Designing a minibinder for a bacterial DUF1330 domain-containing protein

Target sequence: MTAYLIVNYDVDNPELYGEYQQGAGPALKIGTDCKLLVLDGDSTQVEGEGAGKQTVVLEFESMEKAKEIYESGEYQAVVGKRHDATSKHFAVLVNGFG

Starting binder sequence: SLKKYLAEGFYFLGQLFFILGAEGEDAEELEKEVYEKIKEIKEKIEEEKEELSKEEIKKFVRELIKSVEKLEKKGLDLKESKSILEKILNQ

All structures and binding effects described here are predicted by computation, and none has been measured.

1. Briefly, what does replacing binder Phe17 with Glu do to binding? Result: It greatly impairs predicted binding. In the binder's first helix, Phe17 rests against target Gln22, whereas the Glu variant cannot be placed reliably on the target. A charged carboxylate is probably a poor substitute for the ring's broad packing surface. The starting design remains the parent sequence, the best so far and the basis for the next variant.

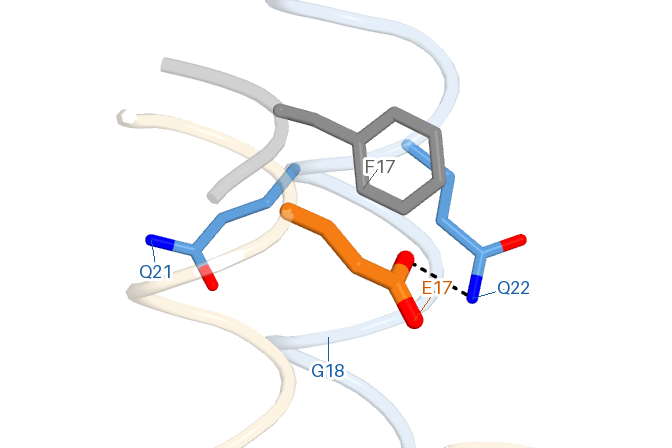
Binder Phe17 to Glu, with the old side chain gray, the new one orange, and target Gly18, Gln21 and Gln22 blue. Only one of the repeated predictions is pictured each time, with dashes for its possible hydrogen bonds; the text goes by what most predictions agree on, which may be fewer bonds.

2. If Gly21 to Ala, Ile38 to Val and Glu63 to Tyr were the only differences from the parent sequence, would binding remain the same? Result: No, it is predicted to decrease. Binder Gly21 shares a backbone hydrogen bond with target Gly31, while Ile38 and Glu63, in the binder's second and third helices, make no lasting contact. The variant has no dependable bound structure, and no single replacement can be blamed. None is kept.

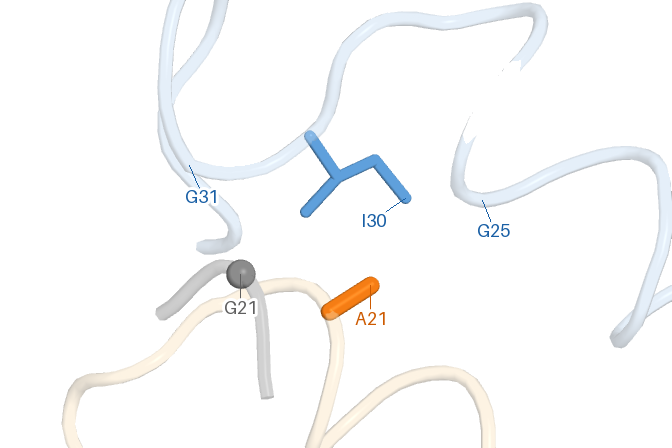
Binder Gly21 to Ala, with target Gly25, Ile30 and Gly31.

3. What do Gln15 to Asn and Ser67 to Ala do to the binder's affinity? Result: They leave predicted affinity about unchanged. Though shorter, Asn15 keeps an amide on the first helix, preserving the hydrogen bonds to target Gln21 and the packing against target Leu39. Binder position 67, in the third helix, only grazes target Gln22 as either residue. The parent sequence stays.

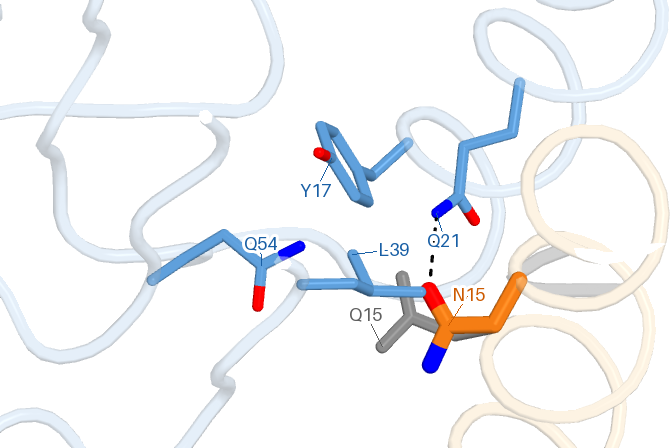
Binder Gln15 to Asn, with target Tyr17, Gln21, Leu39 and Gln54.

4. Would a binder with Ala7 to Gln, Gly21 to Ala and Glu25 to Phe be a stronger or a weaker candidate? Result: Stronger, by prediction. Gln7 settles against target Pro14, which Ala7 only brushes. Ala21 trades the hydrogen bond with target Gly31 for nonpolar contact with target Ile30, and loop position 25 has no steady contact either way. Elsewhere, binder Phe10 gains contact with target Pro14, binder Glu63 meets target Glu15, and binder Tyr11 shifts its packing from target Tyr17 to Gln54. The added packing may explain the gain, though no replacement is isolated. All three enter the parent sequence.

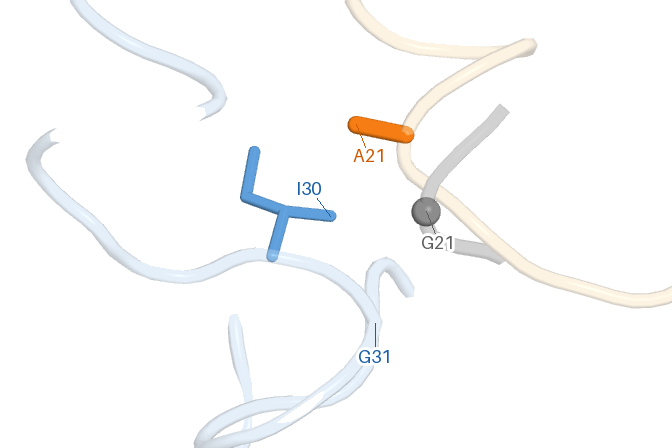
Binder Gly21 to Ala, with target Ile30 and Gly31.

5. If the binder replacements Phe17 to Asn and Glu63 to Gln were made, would binding suffer? Result: Yes, predicted binding suffers severely. Phe17 lies against target Gln21 and Gln22, but the smaller Asn reaches only Gln22. Gln63 removes a like charge beside target Glu15 but also loses the packing there. Losing the ring is a plausible cause, given variant 1, although either replacement may contribute. Both are dropped.

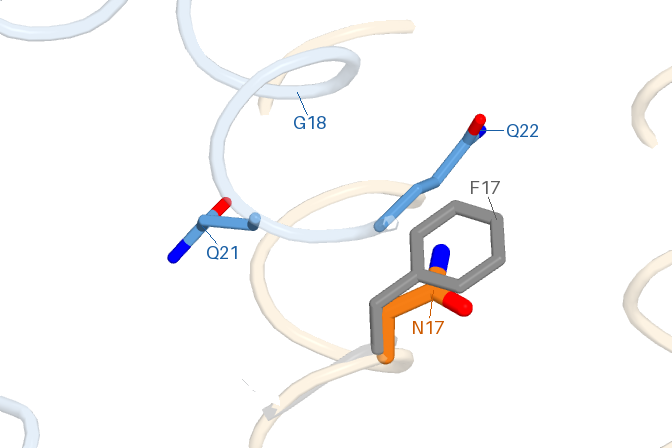
Binder Phe17 to Asn, with target Gly18, Gln21 and Gln22.

6. What is the verdict on binder Glu23 to Gly: tighter, looser or the same binding? Result: Tighter, as modelled. This loop Glu forms a salt bridge with target Lys35 in the starting design, but in the parent sequence it merely skims target Gly31. Gly23 makes no steady contact, so contacts do not explain the gain; glycine may let the loop bend more comfortably. It is carried forward.

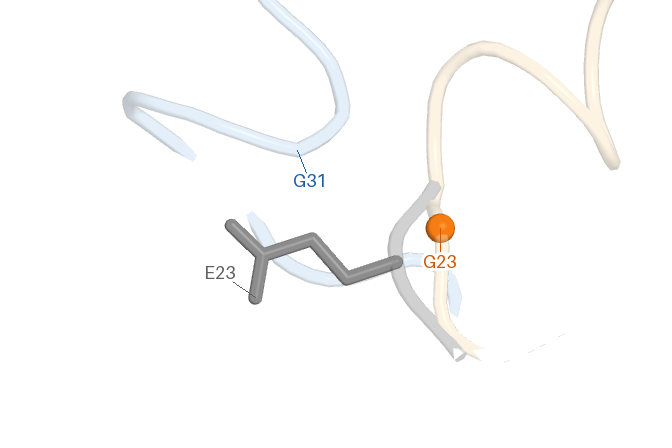
Binder Glu23 to Gly, with target Gly31.

7. Briefly, how do binder Gly9 to Ile and Gly24 to Glu affect binding? Result: They improve predicted binding. Neither position 9 in the first helix nor position 24 in the loop engages the target, before or after, so the contacts offer no explanation. Replacing a flexible glycine might steady the helix, but the two effects cannot be separated. Both join the parent sequence.

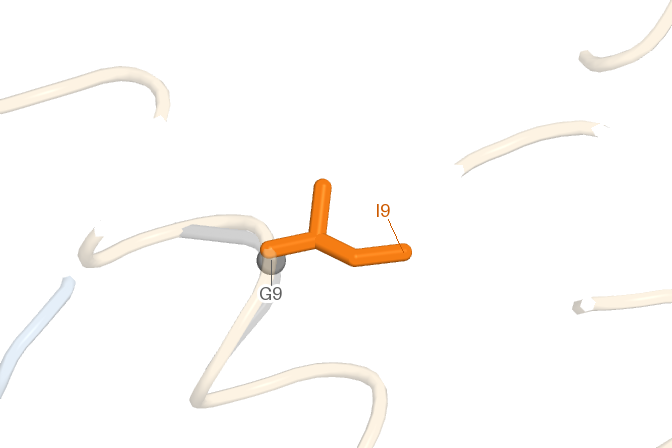
Binder Gly9 to Ile, with no target residue near enough to be drawn.

8. If Gly14 to His, Gln15 to Tyr and Phe17 to Leu were the only differences from the parent sequence, would binding remain the same? Result: No, it is predicted to fall sharply. Binder Gly14 lightly touches target Gly18 and Gln21, binder Gln15 hydrogen-bonds to target Gln21 and Gln54, and binder Phe17 covers target Gln21 and Gln22. The variant finds no convincing placement. Crowding, loss of the amide and loss of the ring could each contribute. The parent sequence stands.

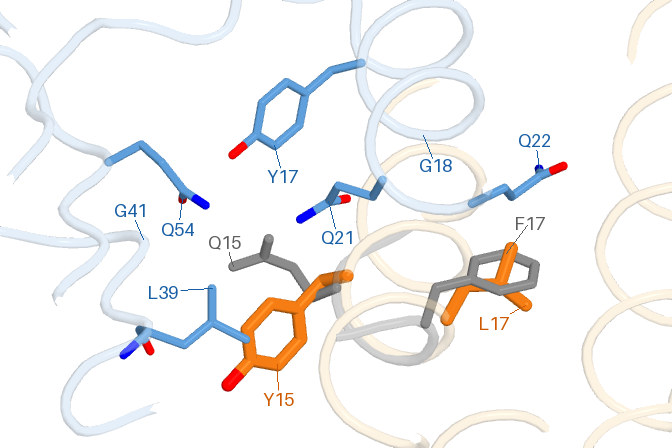
Binder Gln15 to Tyr and Phe17 to Leu, overlaid on the parent's pose, with target residues including Gln21, Gln22, Leu39 and Gln54.

9. What does Gln15 to Phe do to the binder's affinity? Result: It greatly reduces predicted affinity. Gln15 leans on target Leu39 while hydrogen-bonding to target Gln21 and Gln54; with Phe, no trustworthy complex emerges. The ring is bulkier and cannot supply the amide's hydrogen bonds, which probably makes it a poor match for this partly polar site. It is not kept.

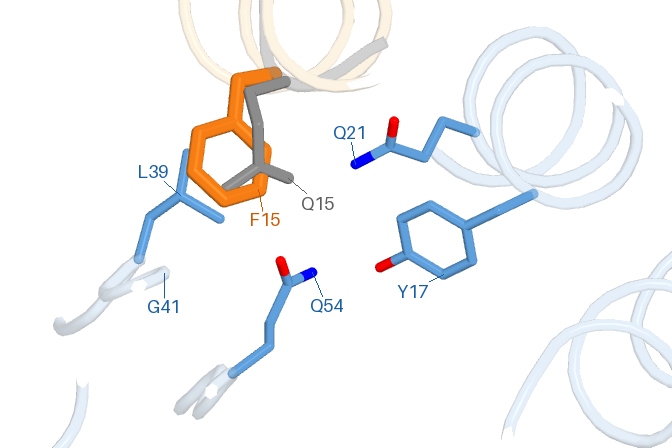
Binder Gln15 to Phe, with target Tyr17, Gln21, Leu39, Gly41 and Gln54.

10. Would a binder with Gln7 to Ile and Phe18 to Ser be a stronger or a weaker candidate? Result: Much weaker, the prediction suggests. Phe18, on the first helix, fills a largely nonpolar patch formed by target Gln21, Ala24, Gly25, Ile30 and Leu39, whereas binder Gln7 by now only brushes target Pro14. The variant's bound position is uncertain. Small, polar Ser18 is the likelier culprit, though it is not tested alone. Neither replacement is retained.

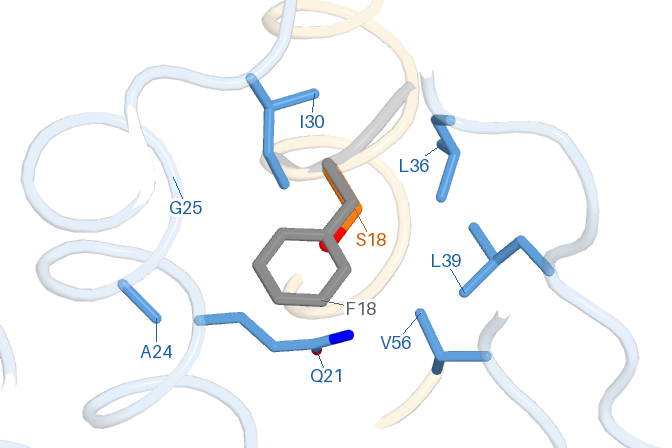
Binder Phe18 to Ser, overlaid on the parent's pose, with target residues including Ala24, Gly25, Ile30 and Leu39.

11. If the binder replacements Phe18 to Gln and Glu63 to Arg were made, would binding suffer? Result: Yes, computed binding suffers badly. Gln18 touches target Gln21 and hydrogen-bonds to its backbone, but gives up target Ala24, Gly25, Ile30 and Leu39. Arg63 turns the like-charge pairing with target Glu15 into a salt bridge. The new polar bonds apparently cannot repay the lost nonpolar packing, and the parent sequence is unchanged.

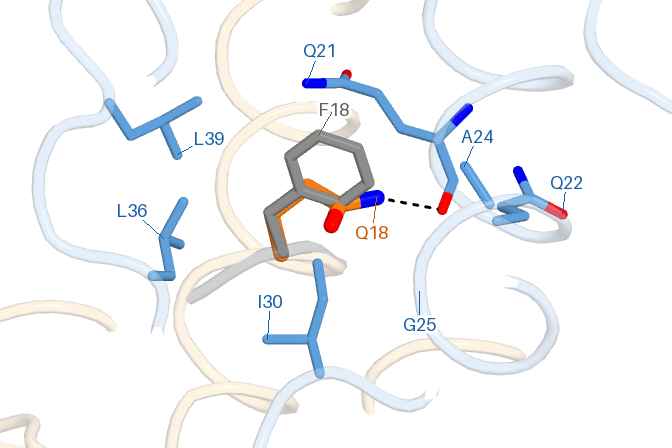
Binder Phe18 to Gln, with target residues including Gln21, Ala24, Ile30 and Leu39.

12. What is the verdict on binder Phe10 to Tyr, Gly14 to Gln and Ala21 to Leu: tighter, looser or the same? Result: Far looser, by prediction. In the parent sequence, Phe10 lies on target Pro14 and Glu15, Gly14 sits by target Gly18 and Gln21, and Ala21 meets target Ile30. Every replacement enlarges a residue facing the target, so crowding is plausible, but without a reliable bound structure the cause stays open. All three are discarded.

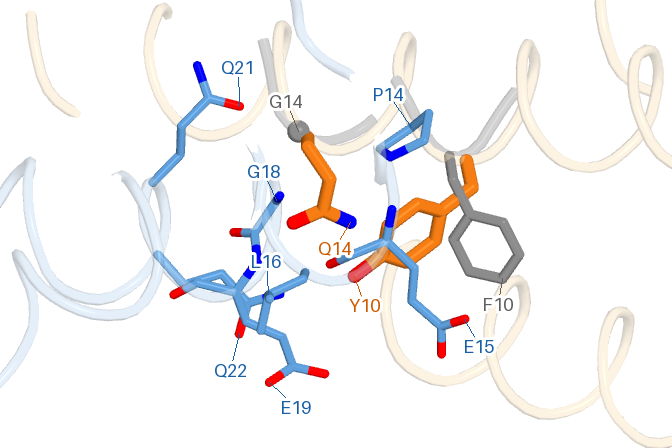
Binder Phe10 to Tyr and Gly14 to Gln, overlaid on the parent's pose, with target residues including Pro14, Glu15, Gly18 and Gln21.

13. Briefly, what does binder Gln15 to Tyr alone do to binding? Result: It strongly impairs predicted binding. Tyr15 retains the backbone hydrogen bond to target Gln21 and contact with target Leu39, but loses the side-chain bonds to target Gln21 and Gln54. Binder Tyr11 also leaves target Pro14, while binder Lys70 gains packing against target Gln22. A hydroxyl on a large ring seems no substitute for the amide, and Gln15 stays.

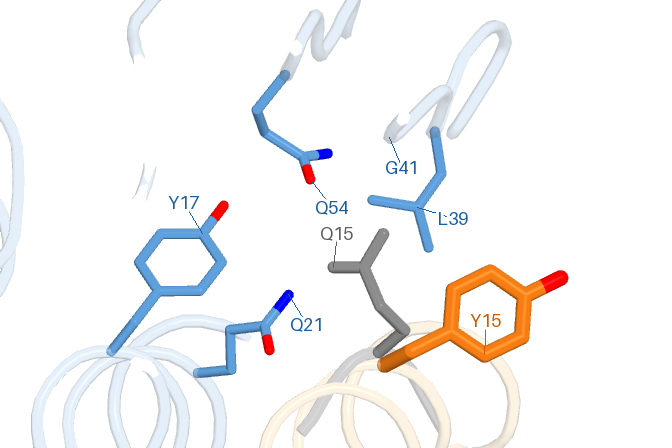
Binder Gln15 to Tyr, with target Tyr17, Gln21, Leu39, Gly41 and Gln54.

14. If Gln15 to Met were the only difference from the parent sequence, would binding remain the same? Result: No, a large decrease is expected. Met15 nestles against target Tyr17, Gln21 and Leu39 and keeps the backbone hydrogen bond, but the side-chain bonds vanish. Binder Tyr11 and Lys70 change as in variant 13. Since Met is close to Gln in size, this points to lost hydrogen bonding more than bulk. Met is not adopted.

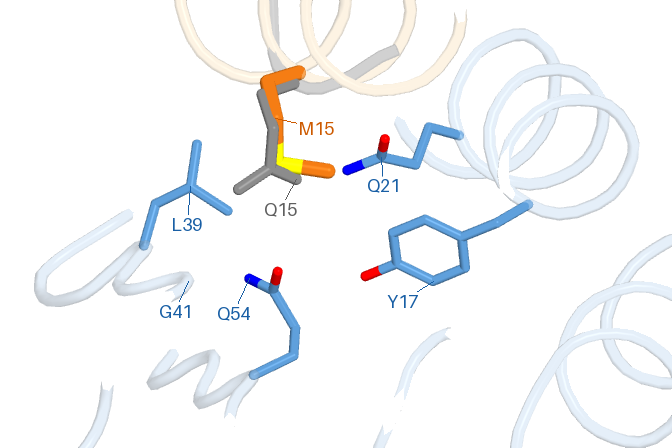
Binder Gln15 to Met, with target Tyr17, Gln21, Leu39, Gly41 and Gln54.

15. What does Gln15 to Thr do to the binder's affinity? Result: It lowers modelled affinity steeply. Thr15 keeps the backbone hydrogen bond and touches target Leu39, but the side-chain bonds to target Gln21 and Gln54 are gone, probably because its hydroxyl cannot reach. Binder Tyr11 and Ile19 also lose their packing against target Pro14 and Leu39, respectively. Polarity alone appears insufficient, and the parent sequence holds.

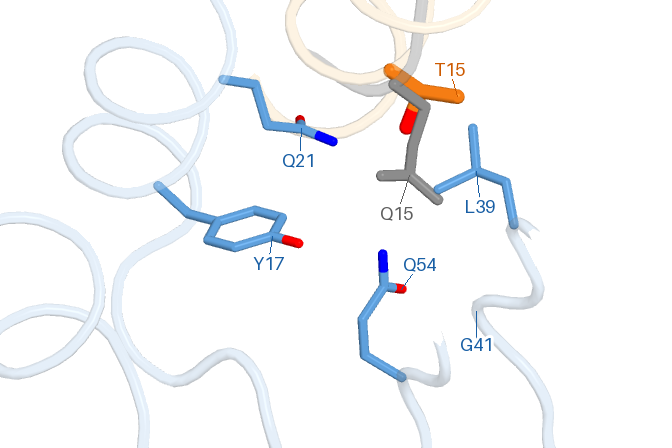
Binder Gln15 to Thr, with target Tyr17, Gln21, Leu39, Gly41 and Gln54.

16. Would a binder with Gln15 to Asn and Phe17 to Ile be a stronger or a weaker candidate? Result: Much weaker, as computed. Asn15 preserves the hydrogen bonds to target Gln21 and Gln54, but Ile17 touches only target Gln22. Binder Phe10 and Tyr11 both lose target Pro14, although Tyr11 gains packing with target Tyr17, and binder Lys70 with target Gln22. Because Asn15 is tolerated in variant 3, suspicion falls on Ile17, though that earlier variant has a different parent sequence. Neither replacement is kept.

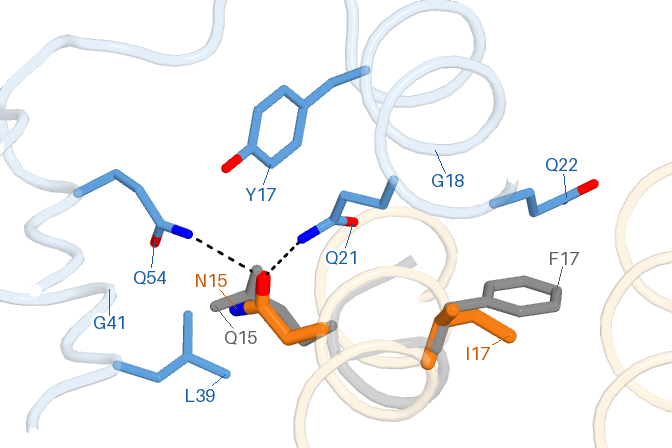
Binder Gln15 to Asn and Phe17 to Ile, with target residues including Gln21, Gln22, Leu39 and Gln54.

The best design overall is variant 7, which is predicted to bind far better than the starting design. It carries Ala7 to Gln, Gly9 to Ile, Gly21 to Ala, Glu23 to Gly, Gly24 to Glu and Glu25 to Phe.

Final binder sequence: SLKKYLQEIFYFLGQLFFILAAGEFDAEELEKEVYEKIKEIKEKIEEEKEELSKEEIKKFVRELIKSVEKLEKKGLDLKESKSILEKILNQ

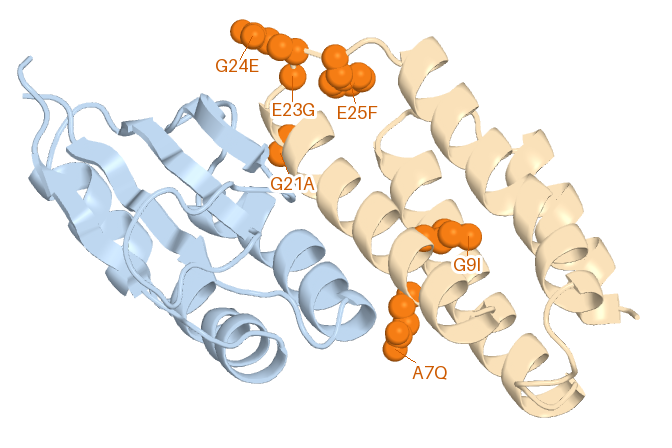
The whole final complex, with the target pale blue, the binder pale orange, and side chains that differ from the start as orange spheres.

For this target, the predictions favor an interface carried by the binder's first helix. Position 15 needs an amide to hydrogen-bond with target Gln21 and Gln54, meaning Gln or possibly Asn. Phe is favored at position 17, across target Gln21 and Gln22, and at position 18, in the patch around target Ile30 and Leu39, although position 18 is never changed alone. Binder Phe10 and Tyr11 cover the region around target Pro14, with Tyr11 also hydrogen-bonding to target Gln54. Binder Ile19, Ala21 and Ala22 add nonpolar contacts with target Leu39, Ile30 and Leu36, respectively, and binder Lys70 hydrogen-bonds to target Gln22 from the third helix.

The predictions argue against removing the amide at binder position 15, giving up either ring at 17 or 18 even when a salt bridge is gained elsewhere, and, less certainly, enlarging binder Gly14. They favor leaving that core intact and adjusting its edges and the loop that follows the first helix.